Nanobody design against an IclR effector-binding domain

The site on this IclR-ED domain-containing protein from the Terrabacteria group posed a mixed chemical problem. It consisted mostly of loops, where prolines and leucines offered nonpolar surface among exposed backbone, a histidine and acidic side chains. A binder had to cover the former without stranding the polar groups. All structures and outcomes here were computed by structure prediction, and none was measured.

Target sequence: MAALDGEDAVQIARVPAGRVLSITLTTGTRLPAYATSMGRVLVAGLTDGEIERFLAQVTLHPLTPRTTTDPDRLREILMTVREQGWALVDQELEEGVRSFSAPVRDSTNRVVASLSMSCHATKVSLETIHDEYLPILTKAAGEISSRLGATM

Starting nanobody: QVQLQESGGGLVQAGGSLRLSCTYSGQTLGIKSIGWFRQAPGKERETVATIFSSGDATQYADAVKGRFTISRDNAKDTVYLEMNSLKPEDTAVYYCASLSSDRGYRFIFNWGQGTQVTVSS

The two are predicted to dock like this:
Amino acid sequence: MAALDGEDAVQIARVPAGRVLSITLTTGTRLPAYATSMGRVLVAGLTDGEIERFLAQVTLHPLTPRTTTDPDRLREILMTVREQGWALVDQELEEGVRSFSAPVRDSTNRVVASLSMSCHATKVSLETIHDEYLPILTKAAGEISSRLGATM
Amino acid sequence: QVQLQESGGGLVQAGGSLRLSCTYSGQTLGIKSIGWFRQAPGKERETVATIFSSGDATQYADAVKGRFTISRDNAKDTVYLEMNSLKPEDTAVYYCASLSSDRGYRFIFNWGQGTQVTVSS
């Protein structure tokens, strides 16, 4: 799980999930929120005003040739993440790494954390992530949220 | 720490060309990319072009594709931005910046001082 701290997503906990998939929850690790699935889920859970402040403050440095660096495009991505309830980042933080995340909500129904998985791009296709792993992840995040008192 | 020094800015007529240079020094072994950013008056700083250490891969903003070219001369520790077909909307302060990473995820950004480019109509 990760939480937002300014422009960074901070990993809170890590649970190994096998050799092909990693559920990576590393305590104290800071990652750029704009280029990570966990960060995008957290930012998408903010108010519209908070999102605009985030976009105004962040420097969208290209981390890989695939990194989204247009703030208008990033705003569109964040709105899509909010609507669909998950984020998928394909090699935008690091070449060869795919990650996907779903929101964890508390009793106020605000996003308070993200639940994330990562994999190597040569071992897990985008189709497999979308068709097989995202439904499992979103269901798990929903179950955690329900235990924290979130309502639909 | 990486130190960056830009040069080559100035005044140019619309349709003209200009080449910016960014010389980098210091702890250069950890550099993942060097890029050009710009900030026009009243606008946010935006990426322009980036060259990555791996494979000389490049990335360009849509507004400059086909007009600007980023390149590297490793013998001189210098990155260039060749700017052609310049338009008044290209007027901005241009910054060179490096991205470094100690363990892949601890990103360190170093910025140059900026150089003014002014494109007259």

Numbering runs sequentially along each chain, not by an antibody scheme. Mutations are always in the binder, and each variant was made from and compared with the reference, the best design up to that point.

1. Ala57→Ser, Gly104→Tyr and Phe109→Glu were made together. Ala57 in CDR2 had grazed target Pro65; in CDR3, Gly104 had no steady partner and Phe109 lay against target His61. Predicted affinity fell. The variant could not be placed reliably, leaving the cause unclear.

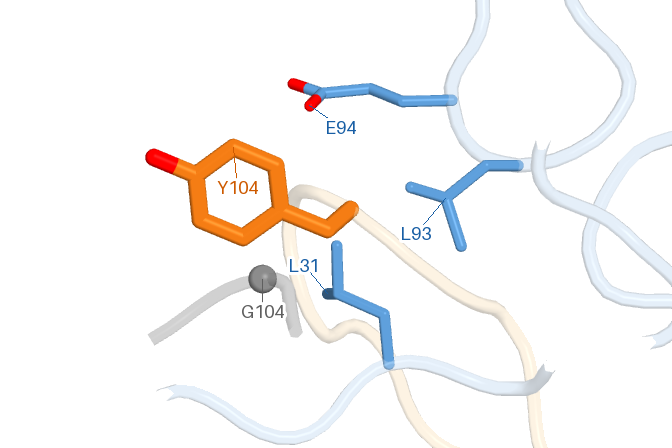
Gly104→Tyr near target Leu31, Leu93 and Glu94, with the old side chain gray, the new one orange and target residues blue. Dashes in these pictures mark polar contacts in a single prediction; the text counts only contacts that most of the models share.

2. Ala97→Met and Ser98→His enlarged two CDR3 residues without steady target contacts, while Phe109→Val removed the ring beside target His61. Predicted binding was reduced, and no dependable pose emerged. Valine may have been too short, or the larger residues may have crowded the loop's base.

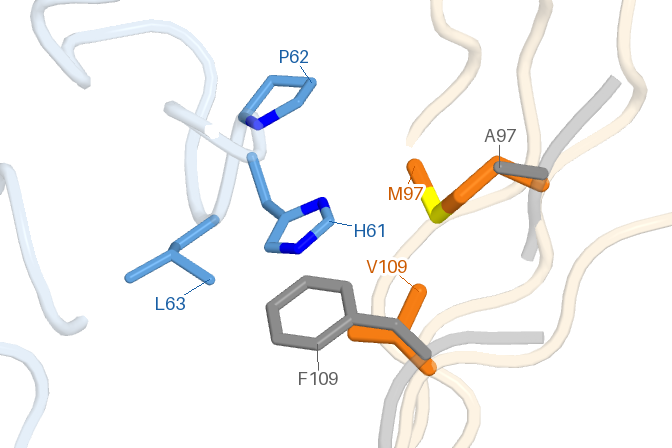
Phe109→Val and Ala97→Met with target His61, Pro62 and Leu63.

3. Ser100→Thr, Gly104→Tyr and Arg106→Asn changed three CDR3 positions that had no steady hold on the target. Predicted affinity rose, and this became the reference. The new residues made no steady contacts either, and binder Asp62 came near the like charge of target Asp70, so the contacts did not explain the gain.

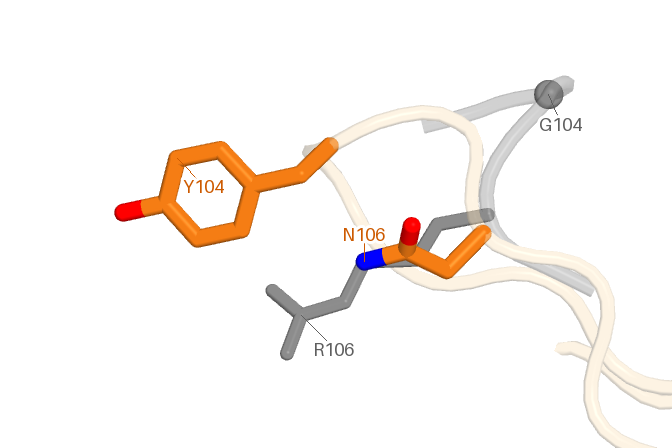
Gly104→Tyr and Arg106→Asn, with no target residue close enough to draw.

4. Ser33→Ala in CDR1 and Thr50→Gly in CDR2 trimmed residues that had, respectively, brushed and rested on target Pro62. Leu99→Glu replaced a CDR3 contact with target Leu63. Predicted affinity fell sharply, and the placement was uncertain. Less cover for the proline and a charge beside the leucine were both plausible costs.

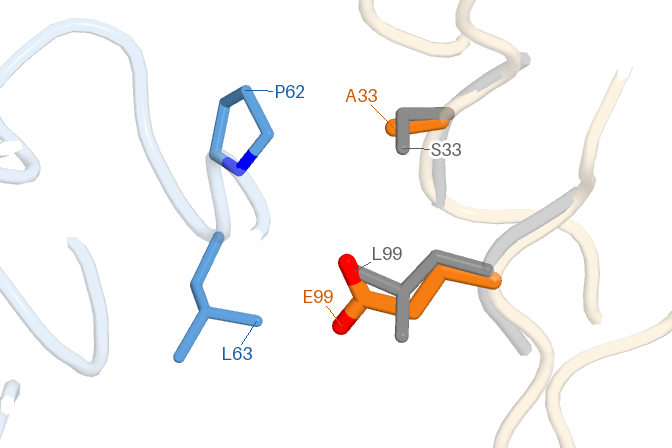
Leu99→Glu and Ser33→Ala with target Pro62 and Leu63.

5. Ala57→Ser, Gln59→Phe and Phe109→Glu came next. Ala57 had touched target Pro65 and Phe109 target His61, while Gln59 in CDR2 had met target Pro62 and hydrogen-bonded to the backbone of Pro65 and Thr67. Predicted binding was improved, and all three were carried forward. Phe59 gave up those bonds but covered target Pro62, Pro65 and Thr69, a reasonable trade since aromatic rings stack well on proline. Glu109 hydrogen-bonded to His61, and Ser57 only grazed Pro65. Binder Lys32 gained a backbone hydrogen bond and packing at target Leu63, and the two aspartates separated. The reference now held every mutation of variant 1, so their effect evidently depended on context.

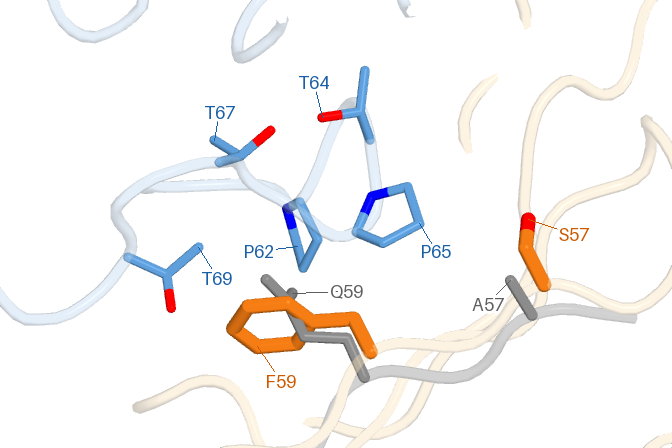
Gln59→Phe and Ala57→Ser with target Pro62, Pro65, Thr67 and Thr69.

6. Tyr104→Ser, Tyr105→Met and Glu109→Asn reworked CDR3. Tyr104 had skimmed target Thr29 and Arg30; Tyr105 had lain against target Leu25, Leu31 and Leu93 and hydrogen-bonded to Glu94; Glu109 had bonded to target His61. The result was a large drop in predicted affinity, without a trustworthy pose. Methionine could not replace tyrosine's ring and hydroxyl, though the other changes may also have contributed.

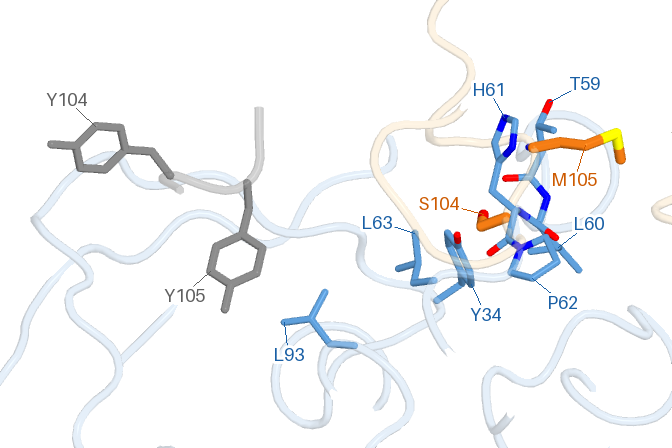
Tyr105→Met and Tyr104→Ser, shown with target residues including His61, Leu63 and Leu93.

7. Phe52→Thr shortened the CDR2 residue spanning target Pro62 through Pro65. Tyr105→Phe removed the hydroxyl bonded to target Glu94, and Phe107→Tyr added one to the CDR3 ring against target Pro32, Leu63 and Leu93. Predicted binding was greatly reduced. The pose was unresolved, but losing the broad face of Phe52 was a likely factor.

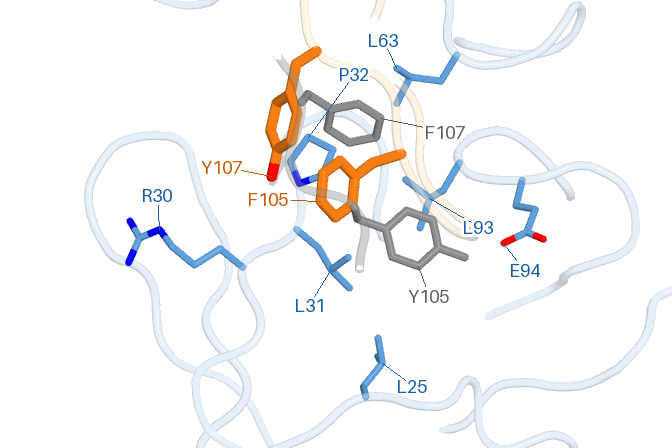
Tyr105→Phe and Phe107→Tyr with target Leu31, Pro32, Leu63, Leu93 and Glu94.

8. Thr50→Val altered a contact with target Pro62. Tyr104→Glu and Tyr105→Asp replaced the ring skimming target Arg30 and the ring bonded to target Glu94. Predicted affinity fell steeply, with no reliable complex. Two carboxylates probably suited neither the nearby leucines nor the negative charge of Glu94.

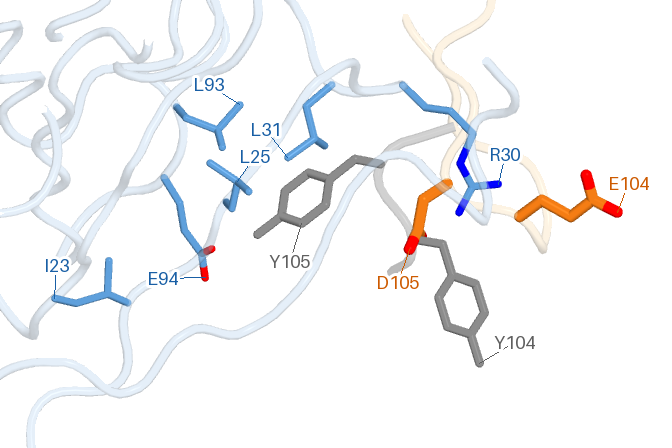
Tyr105→Asp and Tyr104→Glu with target Leu25, Arg30, Leu31, Leu93 and Glu94.

9. Thr58→Leu changed a CDR2 residue at the edge of target Pro65, Phe59→Leu replaced the ring over the target's prolines, and Phe107→Gln replaced the one against target Pro32, Leu63 and Leu93. The variant was predicted to bind much more weakly and had no settled orientation. Removing two aromatic faces probably left too little nonpolar contact.

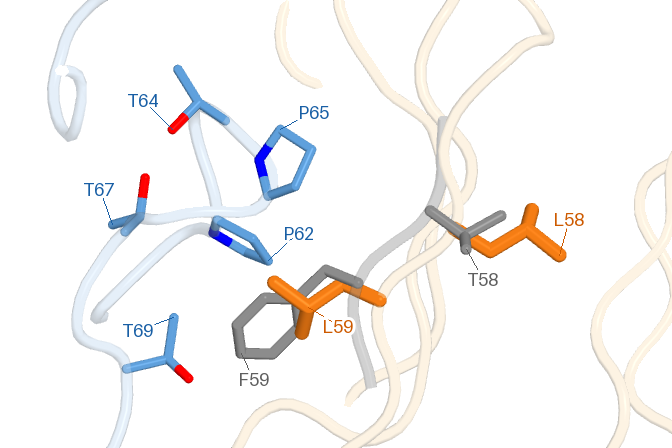
Phe59→Leu and Thr58→Leu with target Pro62, Pro65 and Thr69.

10. Ser57→Gln lengthened a residue grazing target Pro65, while Leu99→His and Glu109→Thr changed two partners of target His61. Predicted binding was strongly reduced. No pose was dependable, but threonine may have been too short to keep the hydrogen bond, and histidine a poor substitute for nonpolar leucine.

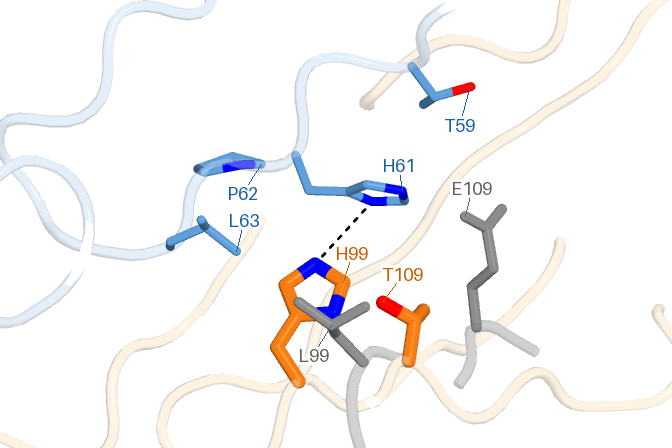
Leu99→His and Glu109→Thr with target Thr59, His61, Pro62 and Leu63.

11. Thr50→Ala, Thr58→Asn and Leu99→Met altered residues that had met target Pro62, Pro65 (lightly) and His61, respectively. A large fall in predicted affinity followed, and the binder's position was uncertain. These were modest chemical changes, which suggested that side-chain shape mattered at one or more of the positions.

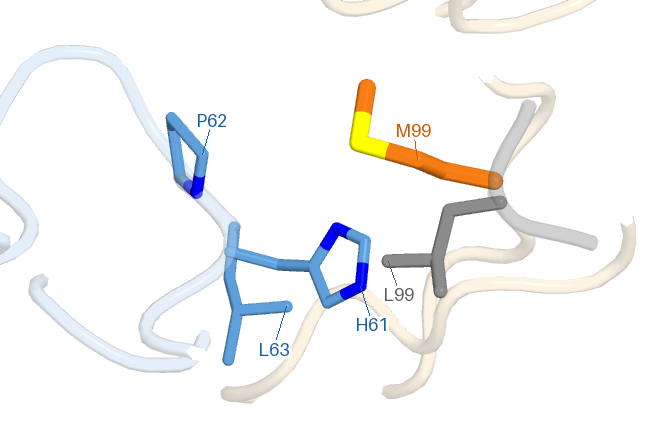
Leu99→Met with target His61, Pro62 and Leu63.

12. Leu29→Glu in CDR1, Ser53→Thr in CDR2 and Arg103→Ser in CDR3 replaced residues with no steady target contact. Predicted affinity rose greatly, giving a new reference. The new residues also stayed clear of the target, but binder Tyr104 now lay against target Leu93 and Glu94 and hydrogen-bonded to the latter, a bond Tyr105 lost. Phe107 left target Pro32, and Glu109 kept only its hydrogen bond to target His61. CDR3 may have settled differently, though no single mutation could be credited.

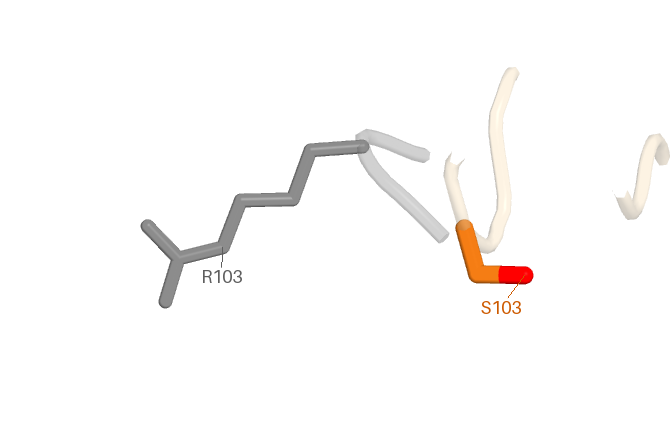
Arg103→Ser, with no target residue within drawing range.

13. Ser33→Phe and Ser57→Asp replaced light contacts with target Pro62 and Pro65, and Phe59→Leu removed the ring covering both. Predicted binding was much reduced, with no credible placement. Bulk at position 33 may have crowded Pro62, and leucine may have covered the prolines less well.

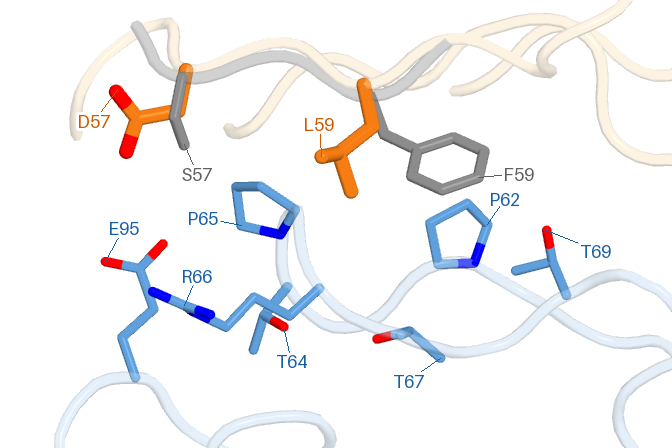
Phe59→Leu and Ser57→Asp with target Pro62, Pro65, Arg66 and Thr69.

14. Thr50→Lys and Phe52→Ile changed two residues resting on target Pro62, and Leu99→Val shortened a contact with target His61. Predicted affinity dropped far below the reference. The pose was uncertain, but a long charged chain and the loss of a ring both seemed ill suited to the proline loop.

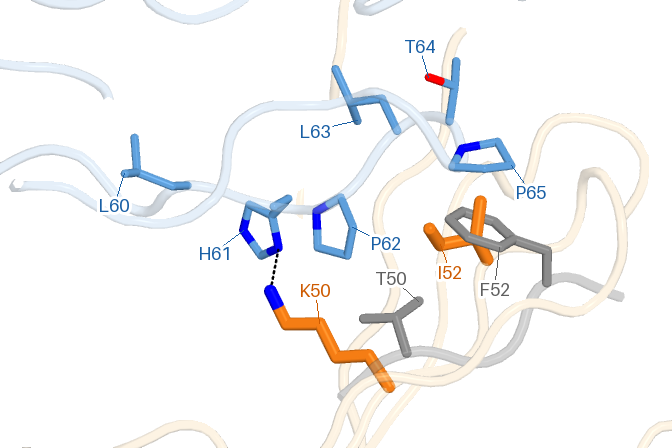
Phe52→Ile and Thr50→Lys with the target loop from Leu60 to Pro65.

15. Thr50→Glu, Thr58→Ile and Leu99→Phe enlarged residues that had touched target Pro62, Pro65 (lightly) and His61. Again predicted affinity fell heavily, and no reliable pose was found. Crowding, or a charge against the proline, may have been responsible.

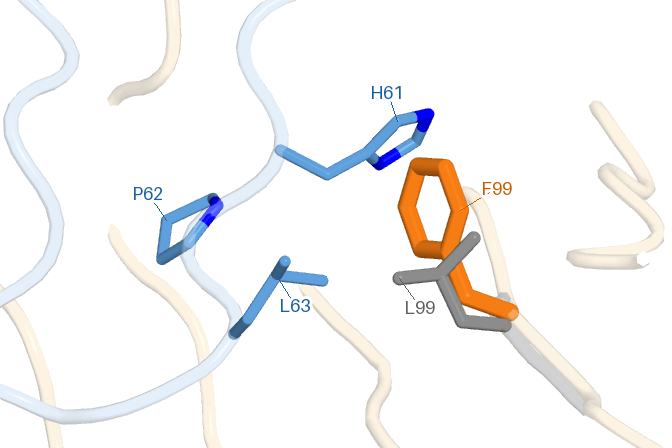
Leu99→Phe with target His61, Pro62 and Leu63.

16. Phe59→Gln, Tyr104→Gly and Glu109→Phe restored three starting residues. Phe59 had covered the target's prolines, while Tyr104 and Glu109 had hydrogen-bonded to target Glu94 and His61. Predicted binding was greatly reduced. Gln59 regained its backbone bonds, but Gly104 only brushed target Thr29 and Phe109 touched His61 without a hydrogen bond. Binder Lys32 lost target Leu63, and binder Asp62 again approached target Asp70. The three replaced residues evidently mattered as a set, though their shares remained unknown.

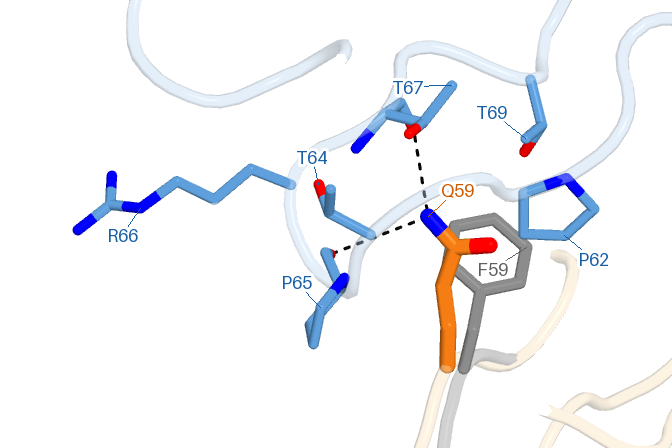
Phe59→Gln with target Pro62, Pro65, Thr67 and Thr69.

The best design was variant 12, which accumulated the mutations of variants 3, 5 and 12. Its modelled interface was confident, and its predicted binding was far better than at the start.

Final nanobody: QVQLQESGGGLVQAGGSLRLSCTYSGQTEGIKSIGWFRQAPGKERETVATIFTSGDSTFYADAVKGRFTISRDNAKDTVYLEMNSLKPEDTAVYYCASLTSDSYYNFIENWGQGTQVTVSS

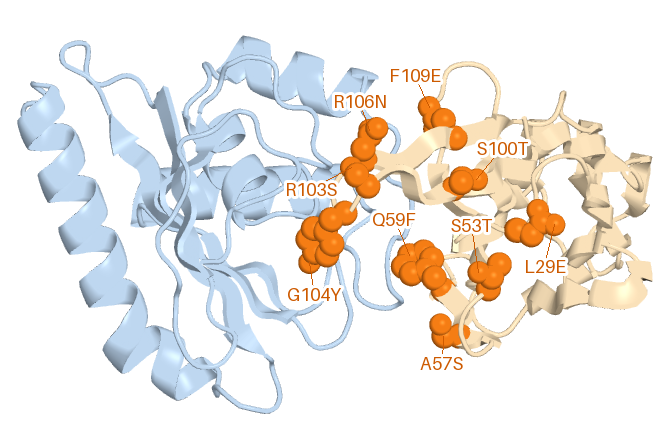
The final complex, with the target pale blue, the binder pale orange and side chains differing from the start as orange spheres.

The predictions favored a binder that covered two patches. On the target loop from Thr59 to Thr69, they favored binder Phe52 and Phe59 over the prolines, compact Thr50 against Pro62, Lys32 bonded to the Leu63 backbone, and Leu99 with the hydrogen-bonding Glu109 at His61. The binder's framework residues Phe37, Thr47 and Trp111 supported this patch. Around target Leu31, Leu93 and Glu94, they favored aromatic CDR3 residues: Tyr104 bonding to Glu94, Tyr105 against the nonpolar surface, and Phe107 bridging Leu63 and Leu93.

The predictions disfavored variants that stripped these rings, put acids at binder positions 104 and 105, or replaced Thr50 or Leu99. Because mutations always came in groups, these were tendencies rather than individual effects. Loop residues outside the interface were also worth varying, since the largest predicted gain came from them.